# Fitting a nanobody to a surface of mixed charge and grease

The site in question asks a binder to do two kinds of chemistry at once. Hydrophobic side chains, including phenylalanine, leucine and methionine, lie beside a crowd of acidic and basic ones. Covering the first group means approaching the second, and a charge stripped of water is costly unless it finds a partner.

The target is an AbrB/MazE/SpoVT family DNA-binding domain-containing protein from Methanosarcinales, and the binder is a 121-residue nanobody. All structures and binding changes here are computational predictions, unconfirmed by measurement.

Target sequence: MVDNEVKDFINREDRDFRVCTSCSGPVLVPLDMARAKPSDIEIKVGDNTLFVSIVMARYTRRIHKSMLDQYMWLLENGQGCELD

Starting nanobody: QVQLQESGGGLVQAGGSLRLSCAASGRTFSYLAMGWFRQAPGKEREFVAAITGSGGRTNYADSVKGRFTISRDNAKNTVYLQMNSLKPEDTAVYYCAAGVILRSANDAKYWGQGTQVTVSS

Co-folded model of the target and the binder:
């Protein structure tokens, strides 16, 4: 289940994204920040793909708008923050 | 942190053109949507135009569609607003803004200092 706000964001950016775990919780990031893994779940969003880490898929069925808020936080504060 | 600095404002006659530039600092520029807002005296700051981090998508306020063009050059960390067919109603302080999403002023995380555009009749 992907929130409409997340779908709209991915479509406007017109590129692929990944949901994974960060030091401050679940986050949505572009693939150059966190490389997709073979184990990821793939969700089609328009012409793009949303990759969901298998770890995240086990804990949630909803890709929530708050993961965009975490992306902004990561860009501001994320030096040294690992992404799984 | 991202710092934004606008340039290119000034006085221009109606029907004229100006090009605004916004230089950005910081390593995260290519991840951020960039855009322009404007504020006339006594009015709220209003959305003008935005461009995605990738540069693939643009969006414009209805009042400027067909006259203004937003673009970005990620190699120079700069976003541009080409303003054509200017009207006295376009007179305002123009602000550069950045954020992951830019649909309204509340979405913006970073703001420039503003550059004045005055369109005389």
């Amino acid at each position: 289940m992907v929130d409409n706000e997340v779908k709209d964001f991915i479509n406007r950016e017109d590129r692929d994204f990944r949901v994974c775990t960060s030091c401050s919780g679940p986050v949505l990031v572009p693939l150059d920040m966190a490389r997709a893994k073979p184990s990821d779940i793939e969700i089609k969003v328009g012409d793009n793909t949303l990759f969901v880490s298998i770890v995240m898929a086990r804990y949630t069925r909803r890709i929530h708008k708050s993961m965009l808020d975490q992306y902004m936080w990561l860009l501001e504060n994320g030096q040294g923050c690992e992404l799984d | 942190q991202v710092q934004l600095q606008e340039s290119g404002g000034g006085l221009v006659q109606a029907g004229g053109s100006l090009r605004l530039s916004c230089a950005a600092s910081g390593r995260t520029f290519s991840y951020l949507a960039m855009g322009w807002f404007r504020q006339a005296p006594g009015k709220e700051r209003e959305f003008v135009a935005a461009i995605t981090g990738s540069g693939g998508r643009t969006n414009y306020a209805d009042s400027v569609k067909g006259r203004f063009t937003i673009s970005r050059d990620n190699a120079k960390n700069t976003v541009y607003l080409q303003m054509n067919s200017l009207k006295p109603e376009d007179t305002a302080v123009y602000y550069c803004a950045a954020g992951v999403i830019l649909r309204s002023a509340n979405d913006a995380k970073y703001w420039g200092q503003g550059t004045q555009v005055t369109v005389s009749s």

Numbering runs sequentially along each chain, without an antibody scheme. Mutations are always in the nanobody, and each variant is compared with the template, the best design up to that point.

## The CDR loops and their target neighbors

Tyr31Phe/Leu32Tyr alters CDR1, where Tyr31 rests against target Pro30, Asp32, Met33 and Leu75, and Leu32 against target Met72. This variant is thought to leave the nanobody less able to bind. No reliable pose emerges, so we cannot tell whether the missing hydroxyl or the added bulk matters more.

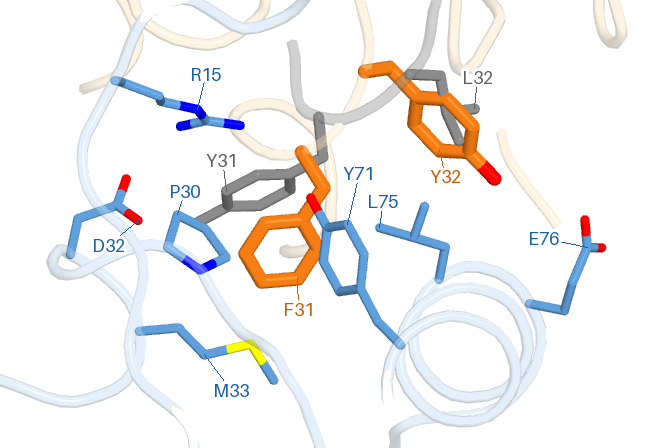
Tyr31Phe/Leu32Tyr near target Pro30, Asp32, Met33 and Leu75, with old side chains gray, new ones orange and target residues blue. Here and below, any dashes link polar atoms that lie close in one sampled model; the discussion ignores those that don't recur across predictions.

Thr52Glu/Lys109Asn replaces a CDR2 threonine touching target Arg12 and Glu13, and a CDR3 lysine that contacts target Met72 and forms a salt bridge with Glu76. With these mutations, binding is likely to be poorer. The pose is again uncertain, but asparagine cannot form that salt bridge, and the new glutamate might repel target Glu13.

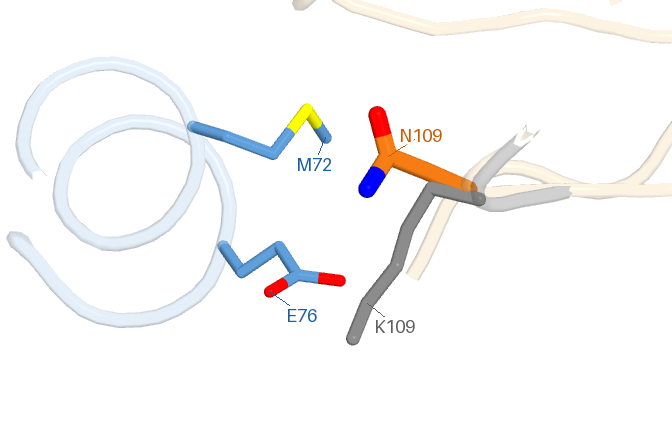
Lys109Asn beside target Met72 and Glu76, with the variant overlaid on the template's pose.

In Arg27Asn/Arg103Glu/Lys109Arg, the outgoing arginines only graze the target, Arg27 at Gln79 and Arg103 at Arg12, while Lys109 pairs with target Glu76. The computed verdict is improved binding, and this becomes the template. Asn27 has no lasting contact, Glu103 forms a salt bridge with target Arg12, and Arg109 keeps the lysine's partners. The nanobody's Gln1 and Tyr110 also pick up target Glu76. Better charge pairing may explain the gain, though no single mutation can claim it.

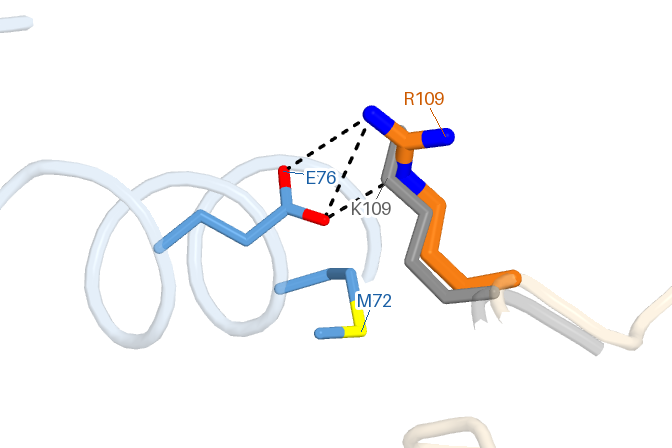
Lys109Arg with target Met72 and Glu76.

Gly53Ser/Val100Leu changes a glycine whose backbone hydrogen-bonds to target Glu13 and a valine set against target Phe9, Tyr71 and Met72. Against the template it is predicted to be stronger, so both mutations carry forward. Ser53 hydrogen-bonds to target Glu13 and Arg15, although neighboring Ser54 gives up its own contacts with them. Leu100 keeps the valine's partners and may fill the hydrophobic patch more completely.

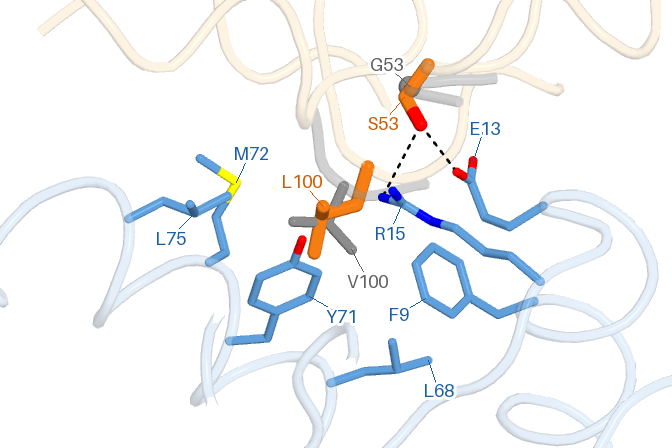
Val100Leu and Gly53Ser among target Phe9, Glu13, Arg15, Tyr71 and Met72.

## Around target Met72 and Glu13

Leu32Ile/Tyr110Trp swaps two residues that lean on target Met72, with Tyr110 also hydrogen-bonding to Glu76. The variant is expected to bind less well. Ile32 only brushes target Leu75, and Trp110 lies against Leu75 and Glu76. Although the nanobody's Tyr31 gains contact with target Asp32, both new residues have left Met72, which plausibly accounts for the loss.

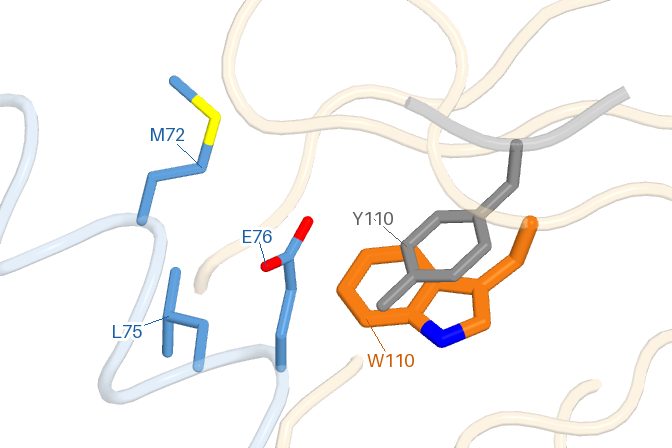
Tyr110Trp beside target Met72, Leu75 and Glu76.

Tyr31Leu/Ser53Gly/Leu100Pro reaches all three CDRs. Tyr31 covers target Pro30, Met33 and Leu75, Ser53 bonds to Glu13 and Arg15, and Leu100 sits on Phe9, Tyr71 and Met72. Binding is likely to be far poorer, and no dependable pose is found. Proline could distort CDR3, but the simultaneous loss of a ring and a hydrogen-bonding serine leaves the cause open.

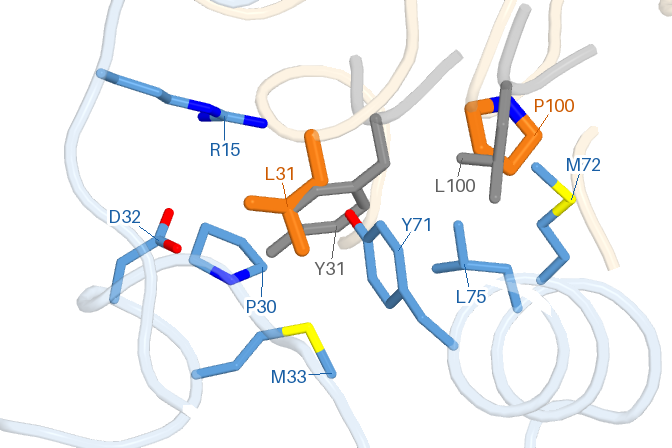
Tyr31Leu and Leu100Pro near target Pro30, Met33, Tyr71, Met72 and Leu75.

Ser53Gln/Tyr110Ala replaces the serine linking target Glu13 and Arg15, along with the tyrosine on target Met72 and Glu76. The prediction is weakened binding. Gln53 bonds to and lies against Glu13 but misses Arg15, while Ala110 makes no steady contact. Glutamine may be too long to serve both partners, and alanine too short to reach its own.

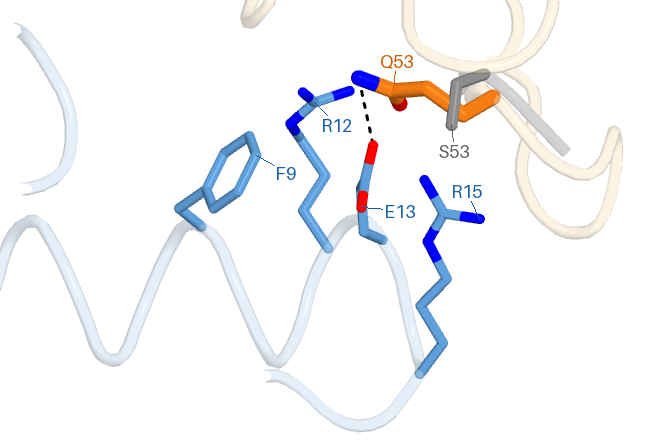
Ser53Gln with target Phe9, Arg12, Glu13 and Arg15.

Ile101Leu/Tyr110Phe changes an isoleucine touching target Phe9 and Arg12, and removes the hydroxyl from the tyrosine bonded to target Glu76. Modelled binding is about equivalent, and the template stays. Leu101 keeps the same neighbors, Phe110 rests on target Met72 and Glu76, and Tyr31 gains target Asp32. At position 110, a ring that reaches Met72 seems to matter more than the hydrogen bond.

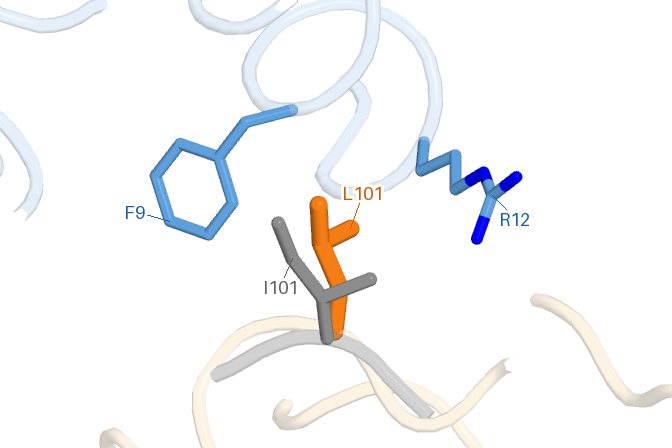
Ile101Leu against target Phe9 and Arg12.

## The target's charged loops

Leu32Gly/Arg57Ser shortens the leucine on target Met72 and a CDR2 arginine that hydrogen-bonds to the backbone of target Asn11 while lying along Arg12 and Asp14. This variant is thought to be much less able to bind. Its pose is unresolved, but neither small replacement is likely to span the gap its predecessor filled.

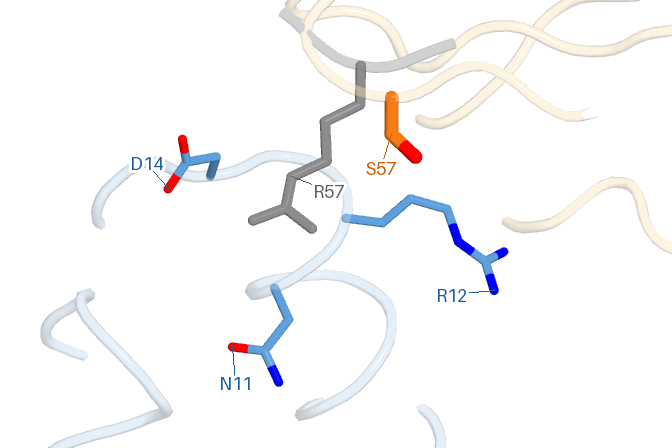
Arg57Ser near target Asn11, Arg12 and Asp14.

Ser53Asn/Arg57Phe/Arg109Lys alters the serine at target Glu13 and Arg15, the arginine at target Asn11, and the arginine paired with target Glu76. Binding is expected to be much poorer, again without a trustworthy pose. Phenylalanine offers bulk but cannot donate a side-chain hydrogen bond to the target backbone, one possible cause among these changes.

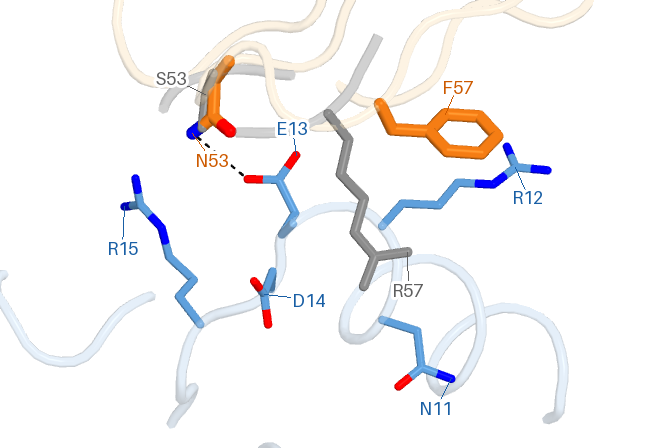
Arg57Phe and Ser53Asn along the target stretch from Asn11 to Arg15.

Tyr31Arg/Glu103Arg replaces the ring on target Pro30, Met33 and Leu75, and a glutamate that by now has no steady target contact. Computed binding improves, making this the new template. Arg31 forms a salt bridge with target Asp32 while still lying on Met33 and Leu75, and the restored Arg103 pairs with target Asp8. Each also approaches a like charge, target Arg15 and Arg12 respectively, but the new salt bridges appear to outweigh that repulsion.

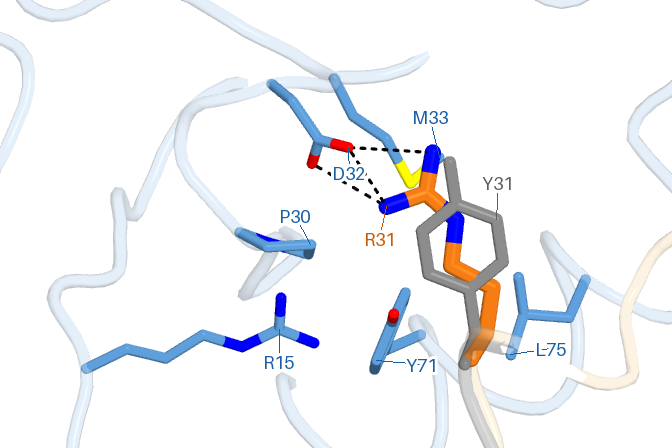
Tyr31Arg among target Arg15, Pro30, Asp32, Met33 and Leu75.

Leu32Phe/Arg57Tyr puts rings in place of the leucine on target Met72 and the arginine at target Asn11 and Arg12. It is predicted to be far weaker than the template. Phe32 touches target Met72 and Leu75, but the nanobody's Thr28 loses Leu75 and its Tyr110 loses Met72. Tyr57 keeps target Arg12 without the backbone bond to Asn11. That missing bond and crowding by Phe32 could both contribute.

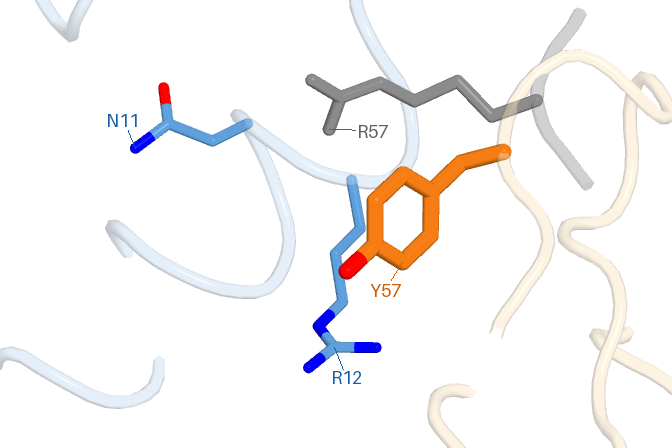
Arg57Tyr beside target Asn11 and Arg12.

Arg31Tyr/Ser53Gly/Arg109Lys restores starting residues where the template pairs with target Asp32, Glu13 and Arg15, and Glu76, respectively. The variant is thought to bind far less well. Tyr31 hydrogen-bonds to target Asp32, and Gly53 and Ser54 recover their earlier contacts. However, the salt bridges from positions 31 and 109 disappear, as does Arg103's with target Asp8. The recovered contacts apparently cannot make up for those ion pairs.

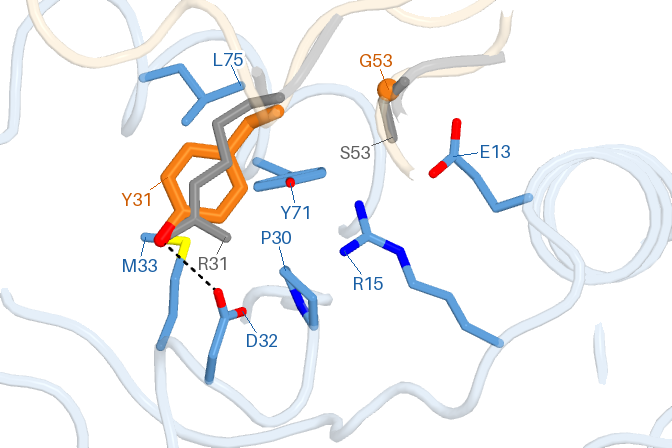
Arg31Tyr and Ser53Gly with target Glu13, Arg15, Asp32, Met33 and Leu75.

## The CDR2 turn and the hydrophobic patch

Thr52Ser/Ser54Thr moves a methyl group along CDR2, where Thr52 just skims target Arg12 and Glu13, and Ser54 skims Glu13. With this exchange, binding is likely to be better, and both mutations join the template. Ser52 settles against target Glu13, Thr54 meets Arg15, and Ser53 adds a backbone hydrogen bond to Glu13, though Tyr110 loses some contact with target Glu76. The turn seems to sit more snugly.

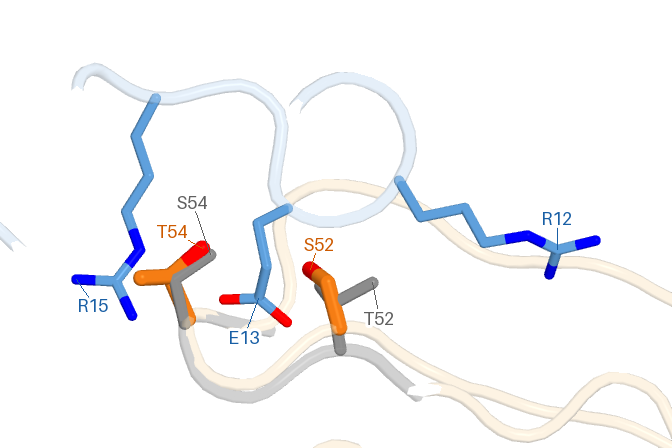
Thr52Ser and Ser54Thr beside target Arg12, Glu13 and Arg15.

Asn27Arg/Arg31Leu/Arg109Lys changes an asparagine with no steady partner and the arginines paired with target Asp32 and Glu76. The prediction is greatly weakened binding. Arg27 merely grazes target Gln79, and Lys109 keeps the Glu76 bridge while touching Met72. Leu31 retains only target Leu75, making its loss of Asp32 and Met33 the likeliest explanation, though it is not tested alone.

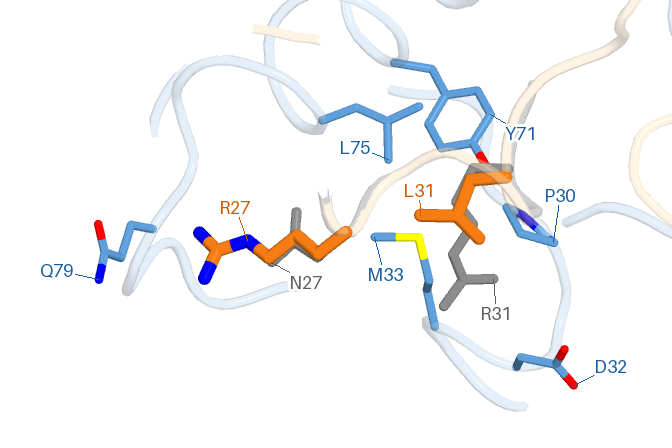
Arg31Leu and Asn27Arg near target Asp32, Met33, Leu75 and Gln79.

Ser52Arg/Leu100Trp enlarges the serine against target Glu13 and the leucine nestled among target Phe9, Leu68, Tyr71 and Met72. Modelled binding is far weaker, with no convincing pose. Either large side chain might overfill a close-fitting spot.

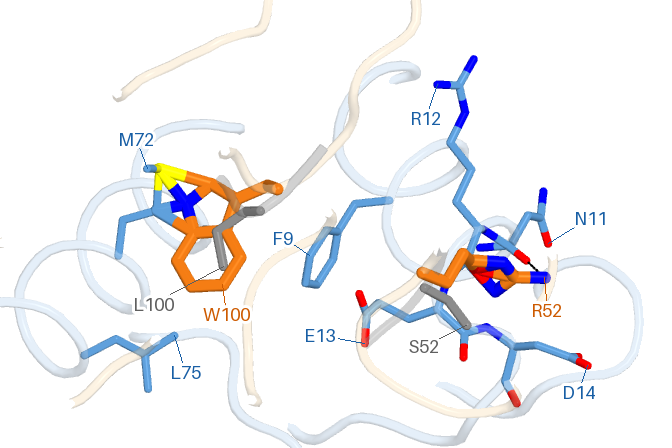
Leu100Trp and Ser52Arg near target Phe9, Arg12, Glu13 and Met72.

## What the target wants from a binder

The best design overall is the template produced by Thr52Ser/Ser54Thr. It differs from the start by Arg27Asn/Tyr31Arg/Thr52Ser/Gly53Ser/Ser54Thr/Val100Leu/Lys109Arg, has a confidently modelled interface, and is predicted to bind far better.

Final nanobody: QVQLQESGGGLVQAGGSLRLSCAASGNTFSRLAMGWFRQAPGKEREFVAAISSTGGRTNYADSVKGRFTISRDNAKNTVYLQMNSLKPEDTAVYYCAAGLILRSANDARYWGQGTQVTVSS

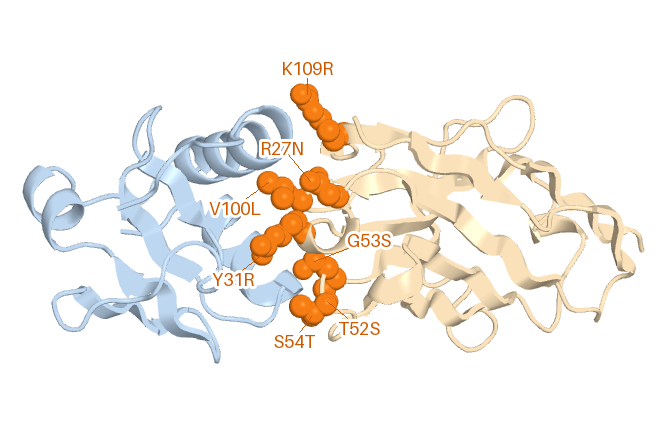
The whole final complex, with the target pale blue, the nanobody pale orange and side chains that differ from the start as orange spheres.

Because the mutations come in groups, preferences at individual positions remain inferences. The predictions favor medium-sized aliphatic side chains on the hydrophobic patch: Leu100 among target Phe9, Leu68, Tyr71 and Met72, isoleucine or leucine at 101 on Phe9, and Leu32 on Met72. Tyrosine or phenylalanine at 110 also covers Met72.

Around that patch, they favor arginines that reach the target's acids: Arg31 to Asp32, Arg57 to Asp14, Arg103 to Asp8 and Arg109 to Glu76. Against target Glu13 and Arg15, they favor small hydroxyl-bearing residues, namely Ser52, Ser53 and Thr54.

The predictions argue against long, charged side chains at 52, amides at 53, proline or tryptophan at 100, and alanine or tryptophan at 110. Every variant that replaces Leu32 or Arg57 is computed to bind less well, so both are best left in place.